# Fitting an antibody to an isochorismatase-like protein

The starting design is an antibody Fv that rests its long third heavy-chain loop, CDR-H3, against a strand of an isochorismatase-like domain-containing protein from Actinomycetota.

Target: MTKTVNSSFYGEPDLDTWLRERGIDAVTVCGISTNHCCETTARMAGNLGYAVRFVLDATVAFDRRGPDGEVVPAETIRRVTAANLHDEFAAVVSTAEVLRPTASTLG

Starting design: VH: QVQLVQSGAEVKKPGSSVKVSCKASGGSISDETIGWVRQAPGQGLEWVGSVFAGFGNTNYARKFQGRVTITADKSSNIAYMELTSLRFEDTAVYYCARSLWEFFPNIIAVDRGYDDVWGQGTTVTVSS VL: QSALTQPPSASGSPGQSVTISCTGTYNDGGYGDYVSWYQQHAGKVPKLMIFEVSKRPSGVPDRFSGSKSGNTASLTVSGLQAEDEADYYCSSLDLIQLAEVFGGGTKLTVL

Folding the sequences together gives this model.
Amino acid sequence: MTKTVNSSFYGEPDLDTWLRERGIDAVTVCGISTNHCCETTARMAGNLGYAVRFVLDATVAFDRRGPDGEVVPAETIRRVTAANLHDEFAAVVSTAEVLRPTASTLG
Amino acid sequence: QVQLVQSGAEVKKPGSSVKVSCKASGGSISDETIGWVRQAPGQGLEWVGSVFAGFGNTNYARKFQGRVTITADKSSNIAYMELTSLRFEDTAVYYCARSLWEFFPNIIAVDRGYDDVWGQGTTVTVSS
Amino acid sequence: QSALTQPPSASGSPGQSVTISCTGTYNDGGYGDYVSWYQQHAGKVPKLMIFEVSKRPSGVPDRFSGSKSGNTASLTVSGLQAEDEADYYCSSLDLIQLAEVFGGGTKLTVL
Repeated sequence: MTKTVNSSFYGEPDLDTWLRERGIDAVTVCGISTNHCCETTARMAGNLGYAVRFVLDATVAFDRRGPDGEVVPAETIRRVTAANLHDEFAAVVSTAEVLRPTASTLG
Repeated sequence: QVQLVQSGAEVKKPGSSVKVSCKASGGSISDETIGWVRQAPGQGLEWVGSVFAGFGNTNYARKFQGRVTITADKSSNIAYMELTSLRFEDTAVYYCARSLWEFFPNIIAVDRGYDDVWGQGTTVTVSS
Repeated sequence: QSALTQPPSASGSPGQSVTISCTGTYNDGGYGDYVSWYQQHAGKVPKLMIFEVSKRPSGVPDRFSGSKSGNTASLTVSGLQAEDEADYYCSSLDLIQLAEVFGGGTKLTVL
């Protein structure tokens, strides 16, 4: 199945089932793009009860033209995504902060 | 018990390609990540890339991007690594292994049920 | 190019402890909980000794221990035995490139 949505949790096989069968209850989110696939995946993982680390400086955003025709810079998009996710769906961290053990190591 | 058995040694000329196979027995690769690691004579370990057979997604070391293709055939329980435009410095033992690291789109996870399983290695020699 | 830096060699006498370091550079190594250590005897396939910084797989003696401080991970082999003579590699992740990275290896000699 080709992934056609902004979350890995809609792919085949069922990622949530795969992780739970292996006792994985924590995930790290990174990659492209900060405000689409990464953000959607973090929100879904948070809602599914995973401990989520969102590694902001390991994500990539791009300039986006809004509905008013104005360009929103990538750095603004990253900052807003971080604010929207932090302490609600994920712990927003830097790559330096990923040095600490996660809840997934307690299984 | 899962075992990984690789194809036999290869002797290749510069500019050609090699395709190494890695067959699992005693278990399925259909929901596993298979990684490839090489070791040149007298040198250290070097990660080449990996594939998660379930989604078919791959990750390649930057050094090999454009020259390597890693695939998995779930029905035959075989993973493959193909390296093109071979050079003398590609002479190495190529290992397949179950990956400790799971690279899903936008997600990294560590497989808590990880078994340390390596293939026996495939020697690829590039000479003229 | 990113790399994990290990000393090329280490040595100790039987019964002593030896510590092998693994230091990540600015752009690549030592990202968090994903540090592992492999042992490789001459002519053999690598064997996982430590994962997630400090965890031991089943069957690995408890005299092998791992730790991390900042961007430097350490493997400590206590009660050194002759069979511990091998090459040791650290491994971690480059979270930006989504790739595994190995250190250059450390040859441990038991004197």

All structures are computed, and each binding outcome reflects a model's assessment of the interface rather than a measurement. Binder residues carry HC (heavy chain) or LC (light chain), and unprefixed residues belong to the target. Numbering is sequential along each chain.

At the centre, HC Asn106 and HC Ile108 pair backbones with target Cys30 and Thr28. On one flank, heavy-chain residues gather around the helix bearing Trp18 and Arg22. On the other, the light chain meets Arg53, Val98 and Leu99. Each mutant is compared with the parent sequence, the best design up to that point.

## HC Val110Leu

HC Val110, in CDR-H3, only grazes Ile24. How does a leucine mutant fare against the parent sequence?

It is predicted to fare about equally and is not kept. Leucine also just brushes Ile24, so its extra carbon seems to find little to do.

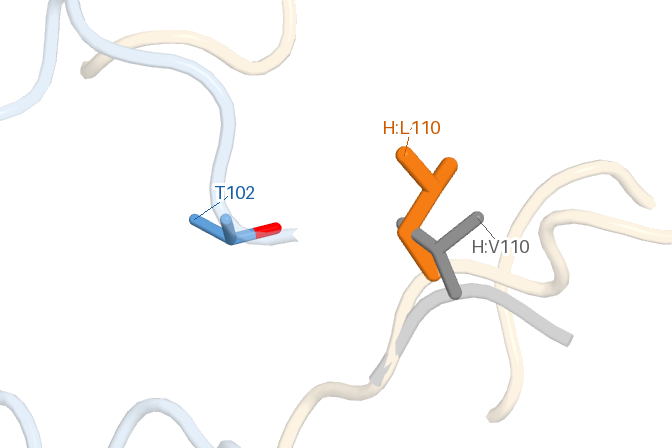
HC Val110Leu is shown with target Thr102, with the old side chain gray, the new one orange and the target blue. Dashes in these pictures mark polar contacts in a single prediction; a bond that most other predictions lack is treated as absent in the text.

## HC Gly113Arg

Further along the loop, HC Gly113 makes slight contact with Arg22. Does binding survive an arginine here?

Yes, predicted binding is intact, though the parent sequence stays. Two positive charges now sit close together, and Arg22 switches its salt bridge from HC Glu32 to HC Asp31. These nearby acids may soften the repulsion.

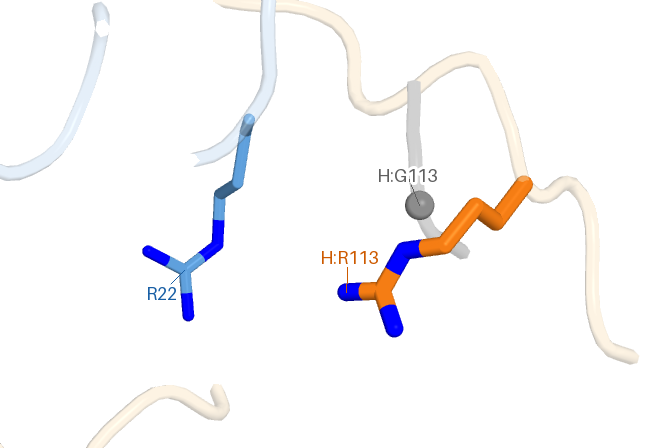
HC Gly113Arg is shown with target Arg22.

## HC Phe55Tyr

HC Phe55, in CDR-H2, lies against the target loop at Glu12 and Pro13. What would you expect tyrosine to do to binding?

It strengthens predicted binding, and the change is carried forward. Tyrosine keeps both contacts, reaches Gly11 and hydrogen-bonds to the Pro13 backbone. Loops often leave backbone groups available, which probably suits a ring with a polar tip.

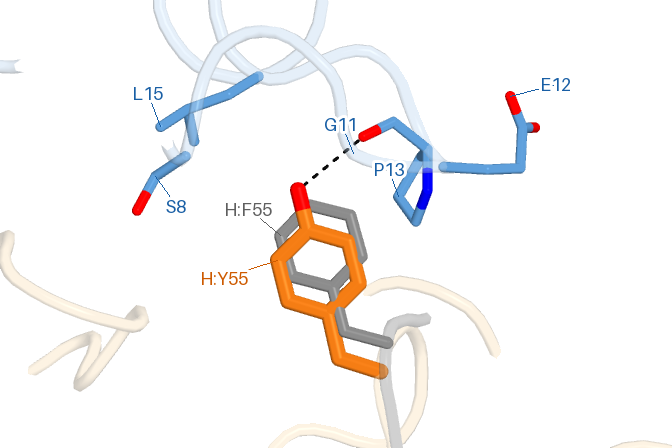
HC Phe55Tyr is shown with target Gly11, Glu12 and Pro13.

## HC Phe52Leu

HC Phe52, also in CDR-H2, touches both Pro13 and Trp18. Does leucine disrupt the association?

Yes, the modelled association weakens, so phenylalanine stays. Leucine holds Pro13 but loses Trp18, while HC Tyr55 loses its hydrogen bond and its Gly11 contact. The phenyl ring seems to span a gap that leucine cannot.

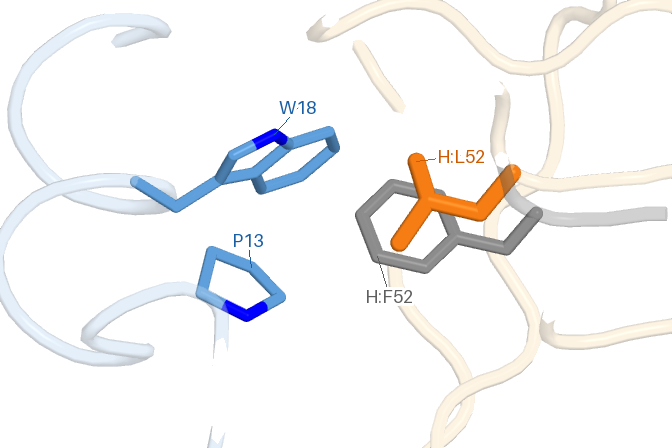
HC Phe52Leu is shown with target Pro13 and Trp18.

## HC Glu32Gly and LC Leu95Thr

HC Glu32, in CDR-H1, forms a salt bridge with Arg22, and LC Leu95, in CDR-L3, rests on Val55. If they become glycine and threonine, does binding go down?

Yes, predicted binding drops sharply, and the pair is discarded. The model cannot place this mutant reliably. Losing a charge pair or a hydrophobic contact could each be costly, but their effects cannot be separated.

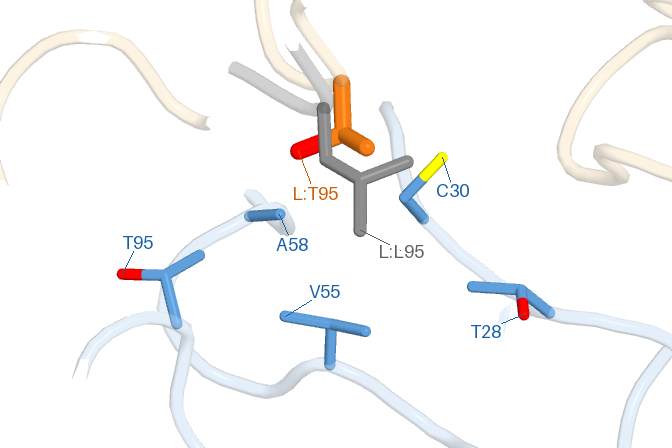
LC Leu95Thr is shown with target Thr28, Val55 and Ala58.

## HC Ile108Leu

HC Ile108 pairs backbones with Thr28 and leans on Cys30. How does its isomer leucine compare?

The prediction is about even, and the parent sequence stands. Packing shifts to Thr28 while the backbone bond persists, suggesting that this bond matters more than the exact branching.

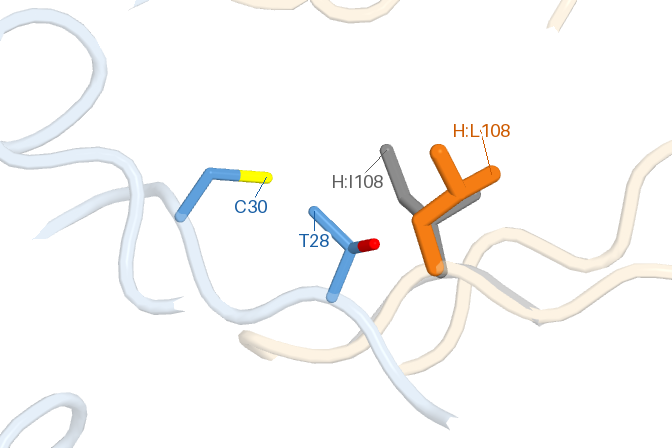
HC Ile108Leu is shown with target Thr28 and Cys30.

## HC Glu102Phe and HC Ala109Pro

In CDR-H3, HC Glu102 contacts Trp18 and HC Ala109 contacts Ile24. Does binding come through phenylalanine and proline intact?

No, it is predicted to weaken greatly, and neither is kept. No dependable arrangement emerges. Proline might distort the backbone beside the strand pairing, or phenylalanine might crowd Trp18, but neither is tested alone.

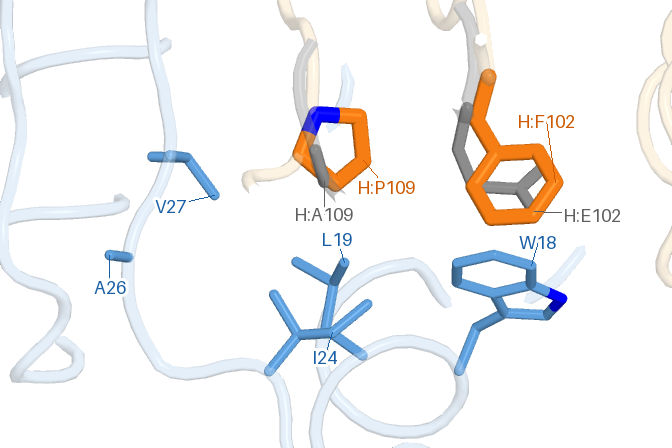
HC Glu102Phe and HC Ala109Pro are shown with target Trp18, Ile24 and Val27.

## HC Tyr55Val and HC Phe104Thr

HC Tyr55 covers Gly11 through Pro13, while HC Phe104, in CDR-H3, sits against Leu15 and Trp18. What might valine and threonine do to binding?

They weaken it severely in the prediction and are dropped. The complex is too uncertain to read contacts from. Replacing two rings with short side chains plausibly removes much packing, though each one's share is unknown.

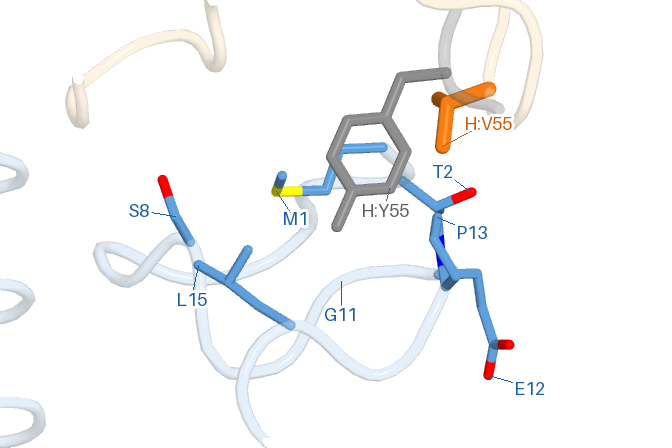
HC Tyr55Val is shown with target Gly11, Glu12 and Pro13.

## HC Phe52Leu and LC Ile96Ala

HC Phe52 spans Pro13 and Trp18, and LC Ile96, in CDR-L3, skims Thr95. Do leucine and alanine together disturb the association?

Yes, the computed association is weaker, and the parent sequence remains. Leucine hardly reaches Trp18, and alanine only brushes Ala58. Since HC Phe52Leu is unfavorable alone, it may be enough to explain this loss.

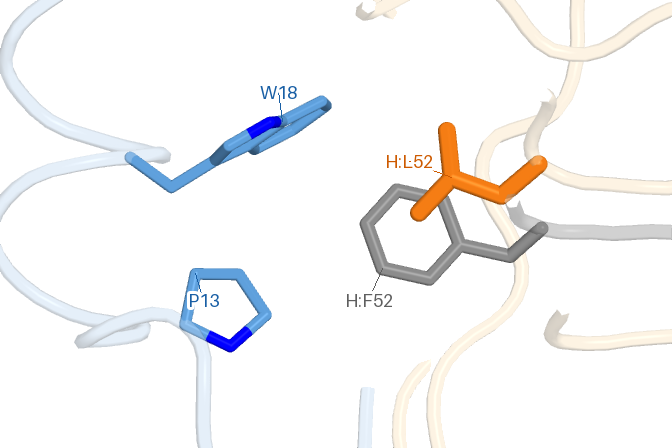
HC Phe52Leu is shown beside target Pro13 and Trp18.

## LC Ile96Phe

LC Ile96 has only that glancing contact with Thr95. If it grows into phenylalanine, does binding fall?

No, predicted binding holds steady, and isoleucine stays. The ring settles against Thr95, and LC Tyr26 reaches Leu99, but extra contact with this helix apparently adds little.

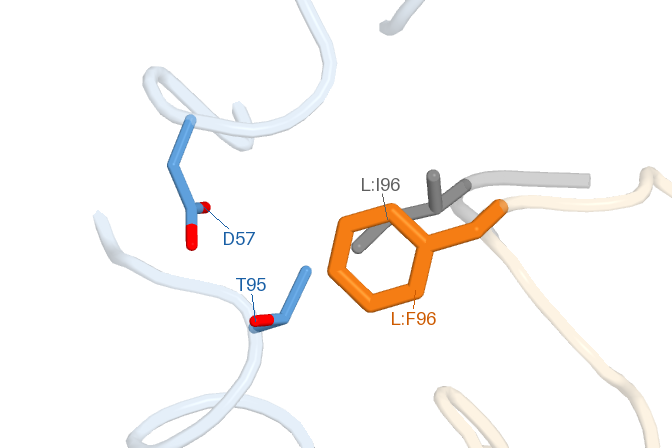
LC Ile96Phe is shown with target Asp57 and Thr95.

## HC Asp31Val and HC Phe52Trp

HC Asp31, in CDR-H1, lies against Trp18 and hydrogen-bonds through its backbone to Trp18 and Arg22. HC Phe52 touches Pro13 and Trp18. How does a mutant with valine and tryptophan fare?

It fares far worse in the model and is set aside, with no trustworthy placement. Tryptophan may be too bulky, or valine may unsettle a polar contact region.

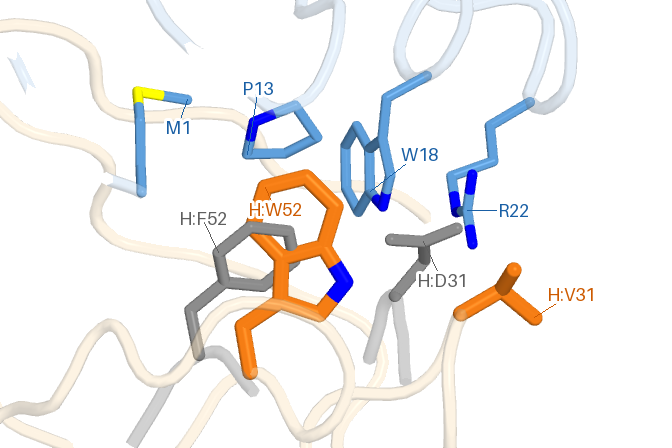
HC Asp31Val and HC Phe52Trp are shown with target Pro13, Trp18 and Arg22.

## LC Gly29Arg

LC Gly29, in CDR-L1, scarcely meets Thr95. Does binding withstand a change to arginine?

Yes, predicted binding is about the same, and the change is not adopted. Arginine lies along Thr95, so there seems to be room for a long side chain but little reward.

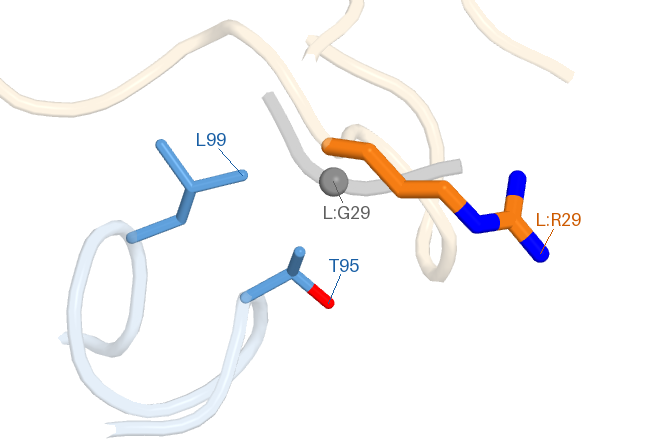
LC Gly29Arg is shown with target Thr95 and Leu99.

## HC Ile108Val and LC Gly32Ile

HC Ile108 bonds to the Thr28 backbone and touches Cys30, while LC Gly32, in CDR-L1, grazes Val98 and Leu99. What would you expect from valine and isoleucine?

Predicted binding strengthens, and both join the parent sequence. Valine keeps the backbone bond but gives up Cys30, and isoleucine just brushes Leu99. Elsewhere, LC Tyr26 gains contact with Ala96 and LC Tyr34 loses its hydrogen bond to Thr28. These contacts do not clearly explain the gain, and neither change can be credited alone.

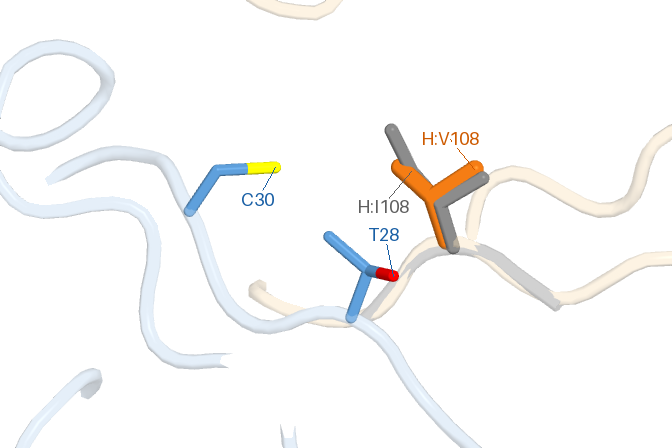
HC Ile108Val is shown with target Thr28 and Cys30.

## HC Arg112Gly

In the current parent sequence, HC Arg112 of CDR-H3 forms a salt bridge with Asp25. Does glycine disrupt the association?

Yes, the modelled association suffers greatly, so arginine stays. Glycine makes no lasting target contact. The lost charge pair is a likely cause, perhaps compounded by a floppier loop.

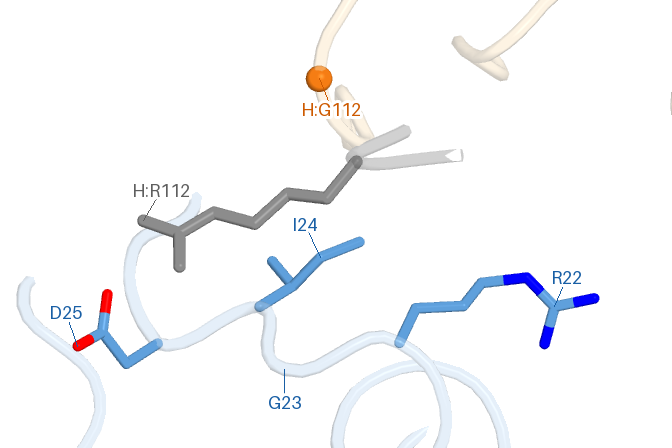
HC Arg112Gly is shown with target Arg22, Gly23, Ile24 and Asp25.

## LC Asp33Val

LC Asp33, in CDR-L1, forms a salt bridge with Arg53 and touches Val98. If valine replaces it, does binding go down?

Yes, predicted binding falls steeply, and aspartate is retained. Valine contacts Thr95 and Val98, but that packing apparently cannot replace a negative charge facing Arg53.

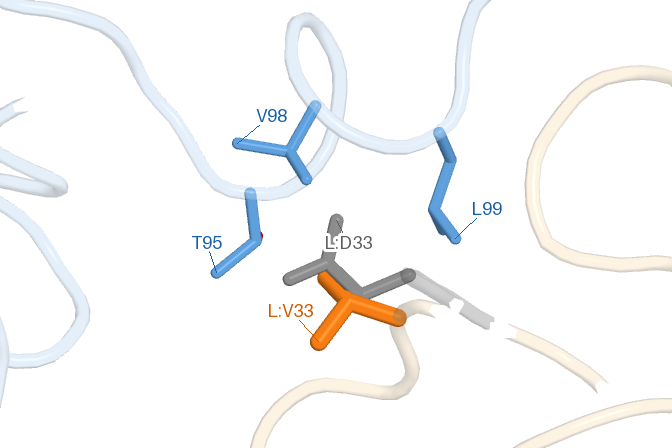
LC Asp33Val is shown with target Thr95, Val98 and Leu99, with the old binder laid onto the new pose.

## HC Ile107Thr

HC Ile107, in CDR-H3, nestles among Phe9, Val27 and Thr41. How does threonine compare?

It is predicted to fare worse and is not kept. Of the three contacts, only Val27 remains. Threonine is probably too short and polar for this largely hydrophobic site.

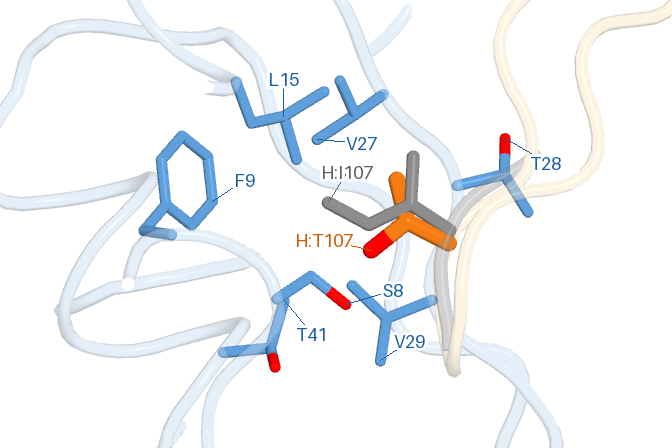
HC Ile107Thr is shown with target Phe9, Val27 and Thr41.

## HC Glu102His

HC Glu102 rests against Trp18. Does binding survive histidine here?

Yes, predicted binding improves, and the change is kept. Histidine also rests on Trp18, while framework residue LC Asn71 gains contact with Leu99 and LC Tyr26 loses Ala96. A small polar ring may suit the tryptophan better than a carboxylate does, although the contacts do not settle this.

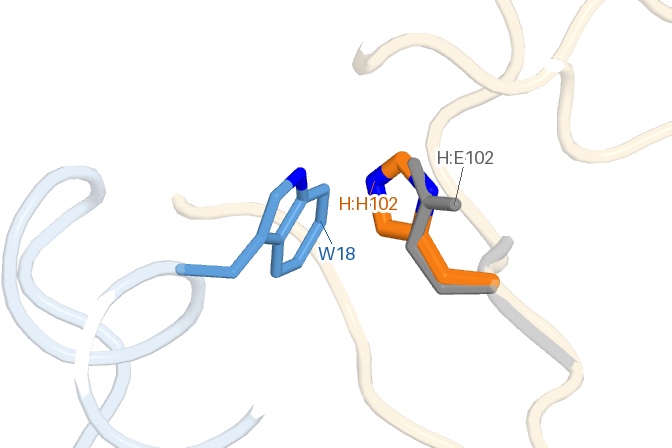
HC Glu102His is shown with target Trp18.

## The resulting design

The best design carries HC Phe55Tyr, HC Glu102His, HC Ile108Val and LC Gly32Ile. Its predicted binding is far better than that of the starting design, and its interface is modelled with confidence.

Final sequence: VH: QVQLVQSGAEVKKPGSSVKVSCKASGGSISDETIGWVRQAPGQGLEWVGSVFAGYGNTNYARKFQGRVTITADKSSNIAYMELTSLRFEDTAVYYCARSLWHFFPNIVAVDRGYDDVWGQGTTVTVSS VL: QSALTQPPSASGSPGQSVTISCTGTYNDGGYIDYVSWYQQHAGKVPKLMIFEVSKRPSGVPDRFSGSKSGNTASLTVSGLQAEDEADYYCSSLDLIQLAEVFGGGTKLTVL

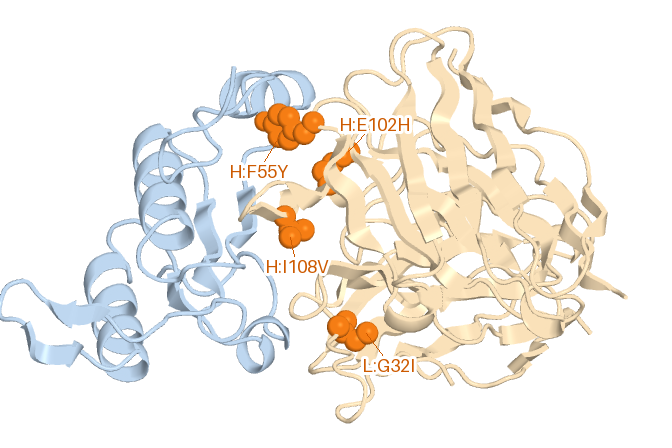
The final complex is shown with the target pale blue, the binder pale orange and the side chains that differ from the start as orange spheres.

## What this target wants

The predictions favor a CDR-H3 that pairs backbones with Cys30 and Thr28 through HC Asn106 and HC position 108, where several aliphatic side chains fit. Between them, the hydrophobic HC Ile107 is preferred to a smaller polar residue.

Around Pro13 and Trp18, they favor rings: phenylalanine at HC 52, a hydrogen-bonding tyrosine at HC 55 and histidine at HC 102. They also favor complementary charges, with LC Asp33 facing Arg53 and arginine at HC 112, although its bridge to Asp25 is not evident in the final model. HC Phe104 and HC Glu32 look worth keeping, on the weaker evidence of double mutants.

The predictions argue against removing those charges or shrinking the side chains at HC 52 and HC 107. Proline at HC 109 and tryptophan at HC 52 are suspect but untested alone, and simply adding bulk against Thr95 brings no computed benefit.